# Side-chain changes in a minibinder for an Acinetobacter phosphotransferase

Target, a phosphotransferase from Acinetobacter: MHAALKDFKLERAFVRDHAYWYNVAQEIKPSLNAADKVLLGKLLGLYEALTAVYPDRPRGFIHSDLFRDNTLFEGDQLKGILDFYELNKDEFLFDIAITLNDFCTNYPEVTLNAEKANAFLKAYETVRPLTEDEKSCLELYLAMAAGRFWMMRLQVAQKNAAEGRTGEDILQKNPEEMRNMLIERLKFVTA

Starting binder: NDDDILAILILLLAAFGKDNKKKFEELLKELEESKNPDVADAIILAYIAVIGYIIEQQKEKEKQ

Predicted starting complex, target first:
């Protein structure tokens, strides 16, 4: 409990920018097969190239993991919800991408559901219009969101294997779904 | 899960509805025009996603 809580506090103290994920990629890369090394390199290269060309991506308070915390429905719910938003500052486009990948995707094929995605974006833009640069980066951000979850799941799987934690009682998510989603999203990324 | 999402949206709209009346009416109109419940859920999720922007805009006004 105490060691796990300390680790969670350390993770929240670090900014999880591209430099962080680049380092995760270098850590996991030696264990990847040749195709996955190419896939990861393509994602990182496209992200670095396109974000340099399209820099106008506003940042602000995002909902991130709001839906996973049942304690927000205890005590002063409104204050708890507002405080949660204020703790999570990042590019709005990442929050959009995570939400579209989670809730506007067809399963098991992991293709984007165009009707749901278009409805989401139309509704979102009535309040906060996307910049032209955000529109240009949307497909890239869908891919990077999937790629970051893929890298995170691979990192967890490597850590469990290195510490001898295998078998039925190990709770870890399958990296393959996020890998497949990354591949699907990259089909629509244009330079 | 879906009940939790809607409860969060209602609570946030109640907190900001006075200052965002036009956007609340637009949401209700979009939901009334939608005949696909999965599309309606996507619309609800969009408004939850944008609440952080609304909070930040309100805090900037309070500094002025």
């Amino acid at each position: 409990m105490h060691a796990a809580l300390k680790d969670f506090k350390l993770e929240r103290a670090f900014v999880r920018d591209h430099a962080y994920w680049y380092n995760v990629a270098q850590e996991i890369k030696p264990s990847l097969n040749a195709a996955d090394k190419v896939l990861l390199g393509k994602l990182l290269g496209l992200y670095e190239a396109l974000t340099a060309v399209y820099p106008d991506r506003p940042r602000g308070f995002i909902h991130s993991d709001l839906f996973r915390d049942n304690t927000l429905f205890e005590g002063d719910q409104l204050k708890g919800i507002l405080d949660f938003y204020e703790l999570n500052k990042d590019e709005f486009l990442f929050d959009i991408a995570i939400t579209l990948n989670d809730f506007c995707t067809n399963y098991p094929e992991v293709t984007l559901n165009a009707e749901k995605a278009n409805a989401f974006l139309k509704a979102y833009e009535t309040v906060r219009p996307l910049t032209e640069d955000e529109k240009s980066c949307l497909e890239l951000y869908l891919a990077m969101a999937a790629g970051r979850f893929w890298m995170m799941r691979l990192q967890v799987a490597q850590k469990n294997a290195a510490e001898g934690r295998t078998g039925e009682d190990i709770l870890q998510k399958n990296p393959e779904e996020m890998r497949n989603m990354l591949i699907e999203r990259l089909k629509f990324v244009t330079a | 899960n879906d009940d939790d999402i809607l409860a969060i949206l209602i609570l946030l709209l109640a907190a900001f509805g006075k200052d965002n009346k036009k956007k609340f009416e637009e949401l209700l109109k979009e939901l009334e025009e939608s005949k696909n419940p999965d599309v309606a859920d996507a619309i609800i999720l969009a408004y939850i996603a944008v609440i952080g922007y609304i909070i930040e805009q309100q805090k900037e006004k309070e500094k002025q």

Every structure here, and every verdict on whether a change helps, harms or leaves binding alone, is computed rather than measured.

## A46R

Changing A46 in the binder's helix 3 to arginine is predicted to be severely damaging. The alanine fits against target F120, A123 and Y124, whereas the mutant cannot be placed reliably on the target. A long, charged side chain probably has no room on this hydrophobic patch. The starting binder remains the parent, the design on which the next change is made.

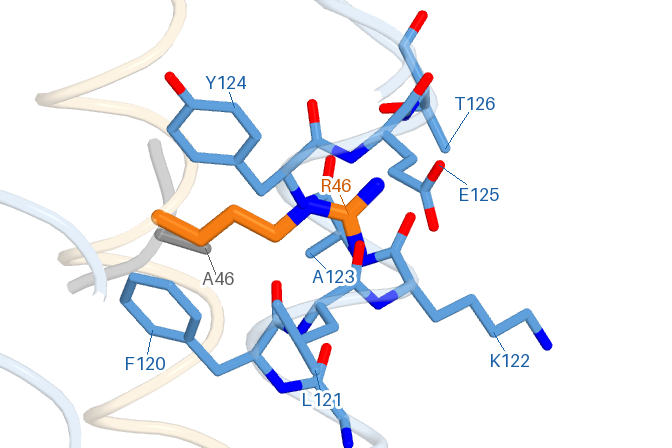
A46R laid onto the parent's pose near target F120, A123 and Y124, with the old side chain gray, the new one orange and target residues blue. Throughout, dashed lines are the polar contacts of just the one model drawn; a bond that most other predictions lack is treated as absent in the text.

## I5V

With I5V in helix 1, the modelled interface is about as good as before. The isoleucine only grazes target F67, and the shorter valine makes no lasting contact, so little seems to be at stake. The parent keeps I5.

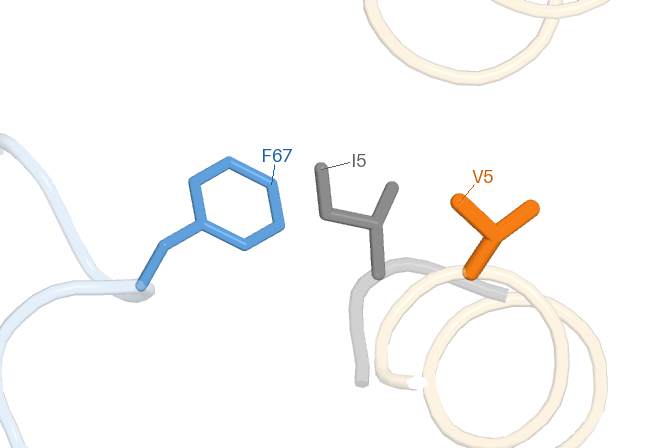
I5V beside target F67.

## A15V

The change A15V, also in helix 1, is expected to enhance affinity. Alanine has no stable target contact, while valine just reaches target L82. Elsewhere, binder K23 gains a hydrogen bond to the target T126 backbone, and binder A42 meets target F120. Binder L45 loses target F67, and binder Y47 loses its hydrogen bond to target T126 and its packing against V127. The benefit may owe more to this resettling than to valine's own light contact. This mutant becomes the parent.

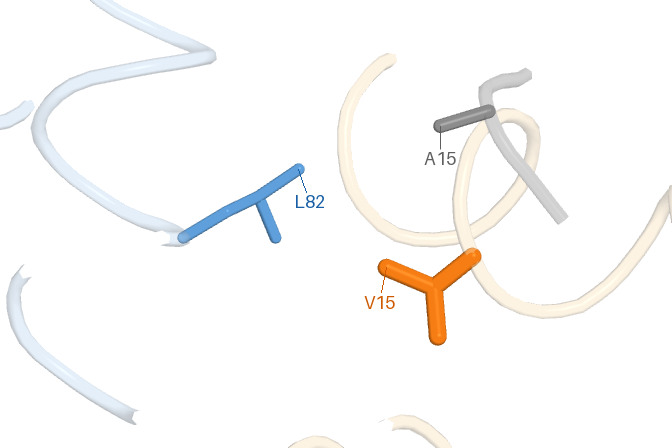
A15V near target L82, with the old binder laid onto the new pose.

## I51E

When I51 in helix 3 becomes glutamate, the modelled interface deteriorates sharply. Isoleucine lies against target Y85, and the mutant has no dependable bound arrangement. The likely cost is trading a nonpolar contact for a carboxylate that prefers water. I51 stays.

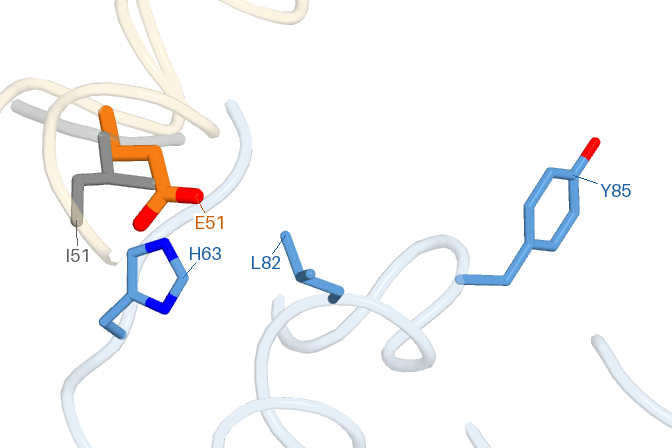
I51E among target H63, L82 and Y85.

## K59Y

K59Y, near the end of helix 3, is expected to reduce affinity. Lysine rests against target E86 and forms a salt bridge with it. Uncharged tyrosine finds no steady partner, and binder A42 also loses target F120. The missing charge pair plausibly explains the decline, and K59 is retained.

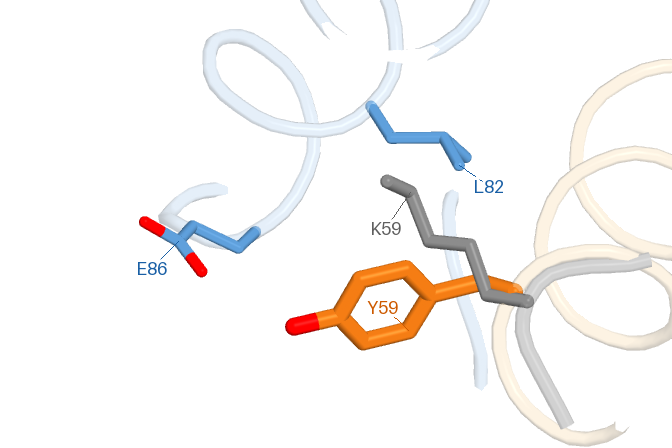
K59Y near target L82 and E86, with the old binder laid onto the new pose.

## D38F

Phenylalanine in place of D38, early in helix 3, is predicted to be highly damaging. Both side chains touch target K116, but only aspartate can form the salt bridge. The binder shifts, losing its K23 hydrogen bond to the target T126 backbone and its K59 packing against target E86. The target lysine appears to need a polar partner, and the change is dropped.

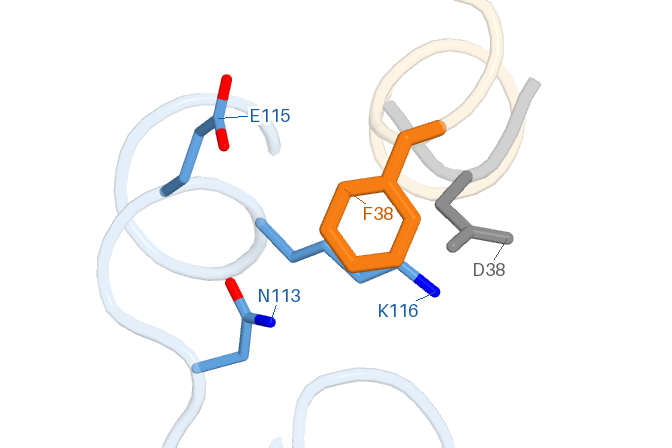
D38F with target N113, E115 and K116.

## A42M

A42M in helix 3 is predicted to be tolerated. Methionine keeps alanine's contacts with target K116 and F120 and adds target A119, which binder V39 now touches too. However, the salt bridge from binder D38 to target K116 disappears. Gain and loss may cancel, and the parent keeps A42.

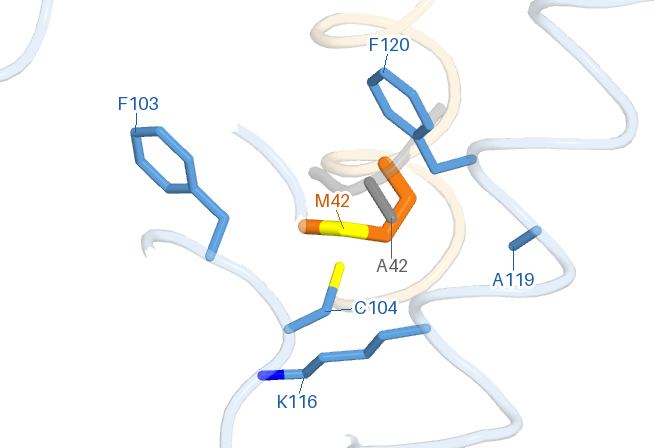
A42M with target F103, K116, A119 and F120.

## V50F

The helix 3 change V50F is expected to reduce affinity greatly. Valine sits against target Y124 and V127; with phenylalanine, no convincing complex emerges. Both are hydrophobic, so size is the probable problem, with the ring holding the helix off the target. The mutant is set aside.

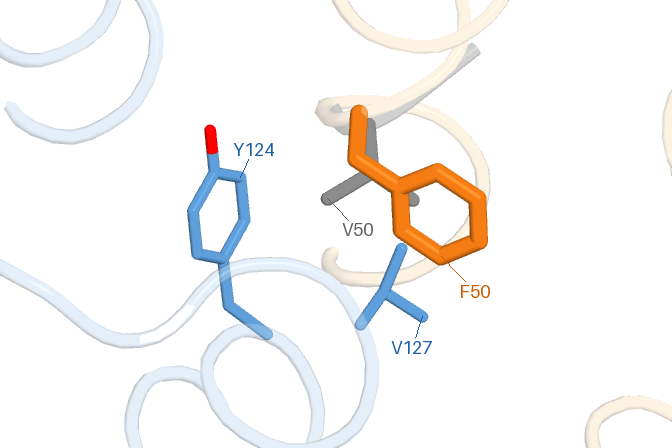
V50F beside target Y124 and V127.

## G52M

On changing G52 in helix 3 to methionine, the modelled interface deteriorates badly. Glycine lightly brushes target F61 and Y85, and the mutant's placement is uncertain. A light contact need not mean spare room: the backbone may pass too close to the target to admit a long side chain. G52 remains.

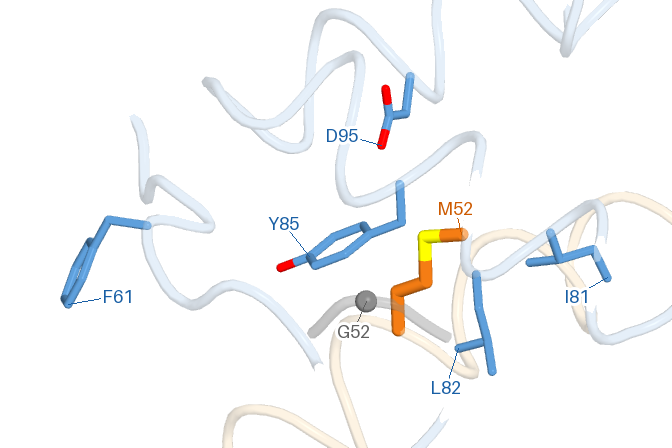
G52M among target F61, I81, L82, Y85 and D95.

## V50G

Changing V50 in helix 3 to glycine is predicted to be advantageous. Valine's packing against target Y124 and V127 dwindles to a faint touch, but binder A14 now meets target L78 and binder F16 meets target V127. Binder K23 moves its hydrogen bond from the backbone of target T126 to that of V127, while binder L11 loses target L82.

Glycine usually costs helix stability. Yet together with V50F, this result suggests that bulk here obstructs the fit, and that removing it lets helix 1 engage further. This mutant, carrying A15V and V50G, becomes the parent.

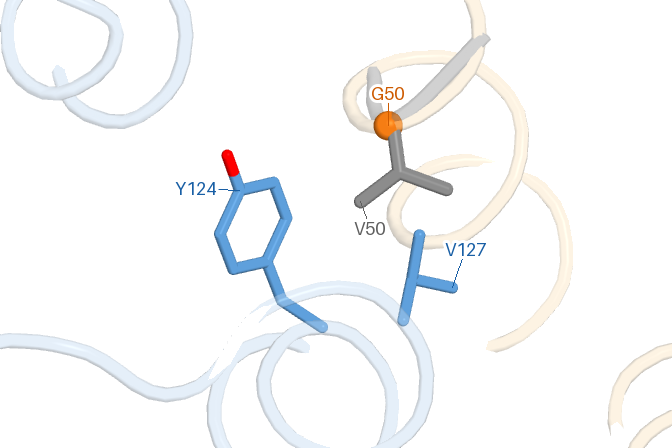
V50G beside target Y124 and V127.

## Y47F

Y47F in helix 3 is expected to leave affinity much the same. Either ring covers target A123, T126 and V127, so the hydroxyl seems dispensable. Binder E30 gains a hydrogen bond to target T126, while binder A14 and I55 lose target L78 and L82, respectively. The parent keeps Y47.

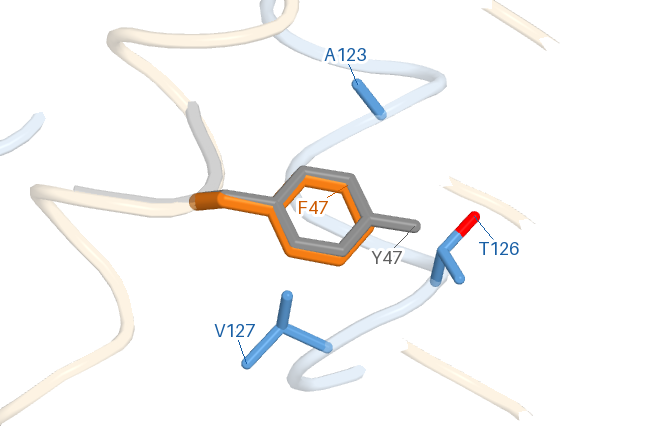
Y47F with target A123, T126 and V127.

## Y53H

With histidine replacing Y53 in helix 3, the modelled interface deteriorates greatly. Tyrosine lies against target F92, V127 and R128. Histidine keeps F92 but exchanges the others for target D95 and Y124, hydrogen bonding to both. The binder shifts and gains some packing elsewhere, but loses the contacts its A14, F16 and K23 acquired with V50G. The new bonds apparently do not compensate for the altered fit, and Y53 stays.

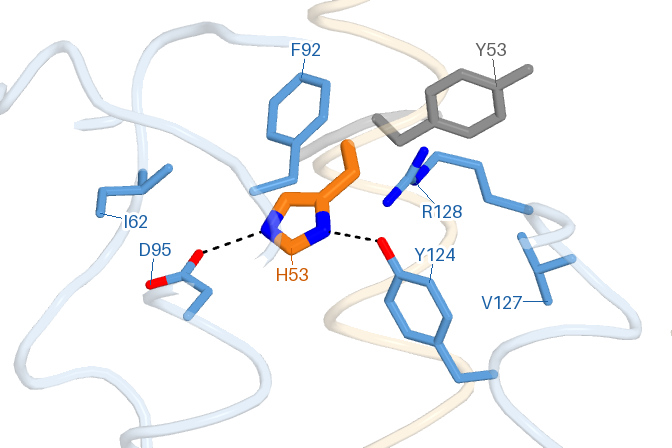
Y53H among target F92, D95, Y124, V127 and R128.

## Y47Q

Glutamine in place of binder Y47 is predicted to be very damaging. The ring spans target A123, T126 and V127, and without it no trustworthy binding mode is found. Since phenylalanine is tolerated, this helix 3 position probably needs a broad nonpolar face, which glutamine lacks. The change is not kept.

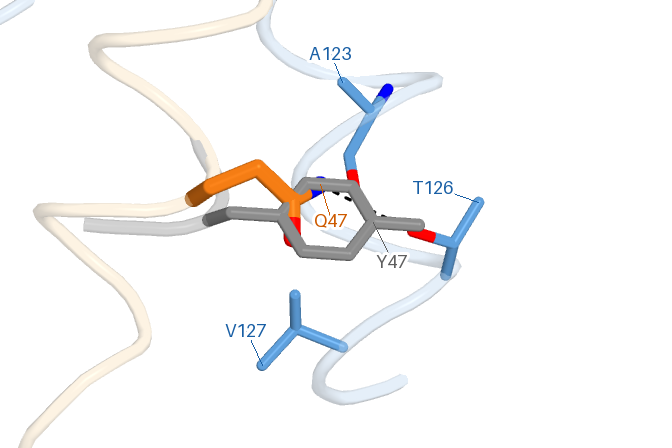
Y47Q with target A123, T126 and V127.

## A7R

The helix 1 mutant A7R is expected to bind about as well as the parent. Neither side chain makes sustained contact with the target, so the added charge presumably stays in solvent. A7 is retained.

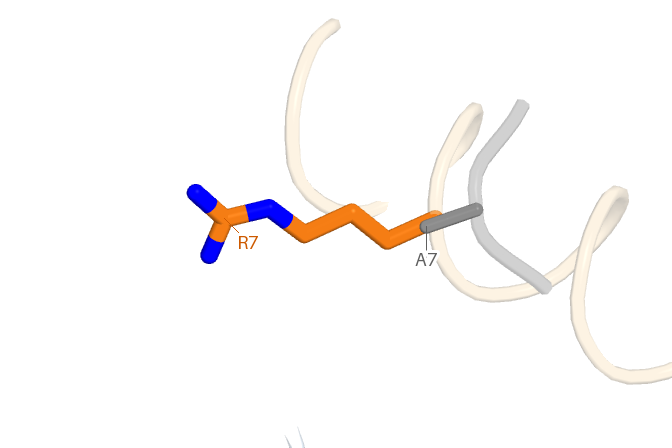
A7R, with no target residue close enough to be drawn.

## V39R

V39R, early in helix 3, is expected to reduce affinity steeply. Valine leans on target E115, and the mutant yields no reliable complex. Arginine could in principle pair with that glutamate, so the contacts do not explain the result; its bulk, or repulsion from nearby target K122, may contribute. V39 stays.

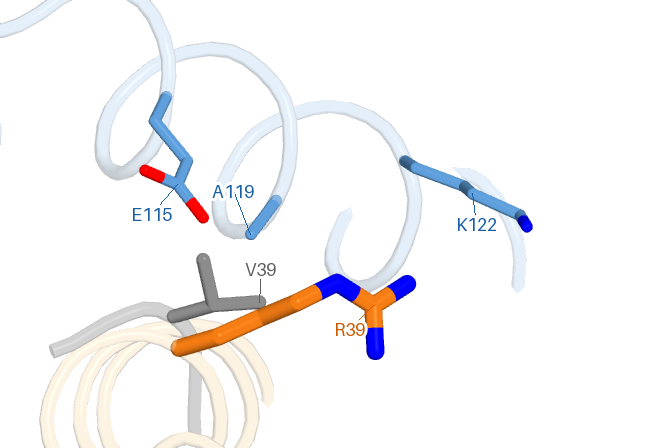
V39R near target E115, A119 and K122.

## I48M

The modelled interface holds steady when I48 in helix 3 becomes methionine. Both hydrophobic side chains rest on target F67, and the hydrogen bond from this residue's backbone to target Y85 persists. With no clear gain, the parent keeps I48.

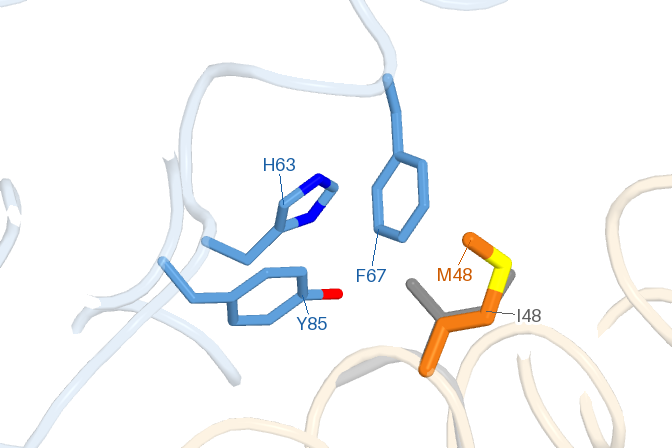
I48M with target H63, F67 and Y85.

## D38Q

Changing binder D38 to glutamine is predicted to be tolerated. Packing against target K116 remains, and a hydrogen bond replaces the salt bridge. Binder A7 gains target F73, while binder A14 and A42 lose target L78 and F120, and the binder I48 backbone loses its bond to target Y85. Set beside D38F, this suggests that polar pairing matters more than charge itself. The parent is unchanged.

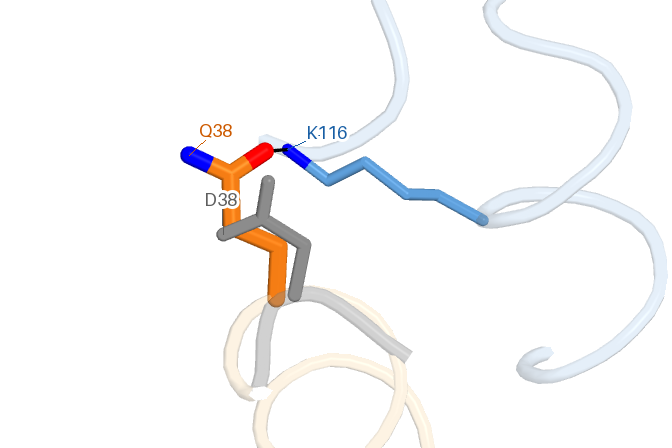
D38Q beside target K116.

## The resulting design and what the target favors

The best design carries A15V and V50G: NDDDILAILILLLAVFGKDNKKKFEELLKELEESKNPDVADAIILAYIAGIGYIIEQQKEKEKQ

It is predicted to be far better than the starting binder, and its interface is modelled with confidence.

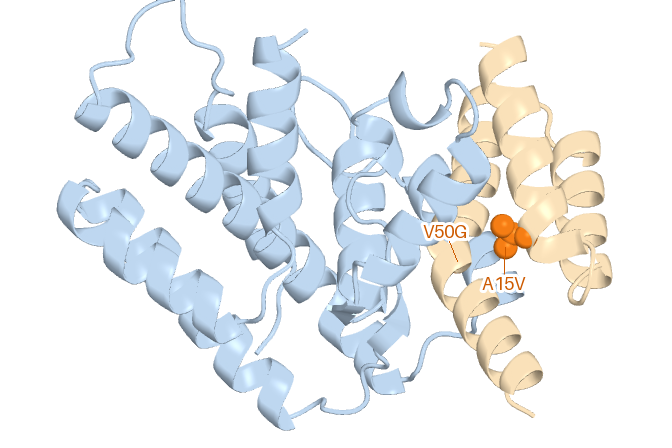
The final complex, with the target pale blue, the binder pale orange and the changes A15V and V50G marked by orange spheres.

The predictions favor a largely hydrophobic interface carried by binder helix 3. Facing the target helix that runs through F120, A123, Y124 and V127, they favor small residues, alanine at binder position 46 and glycine at 50, flanked by tyrosine or phenylalanine at 47 and tyrosine at 53. Isoleucine or methionine at binder position 48 suits target F67, and binder I51 suits target Y85, with glycine beside it at 52. In helix 1, valine is preferred to alanine at 15, while positions 5 and 7 accept the changes tried.

Toward the ends of helix 3, the predictions favor polar partners: aspartate or glutamine at 38 for target K116, and lysine at 59 for target E86. In the binder, they argue against aromatic rings at those two positions, bulk at 46, 50 or 52, arginine at 39, glutamate at 51, and smaller polar replacements for the rings at 47 and 53.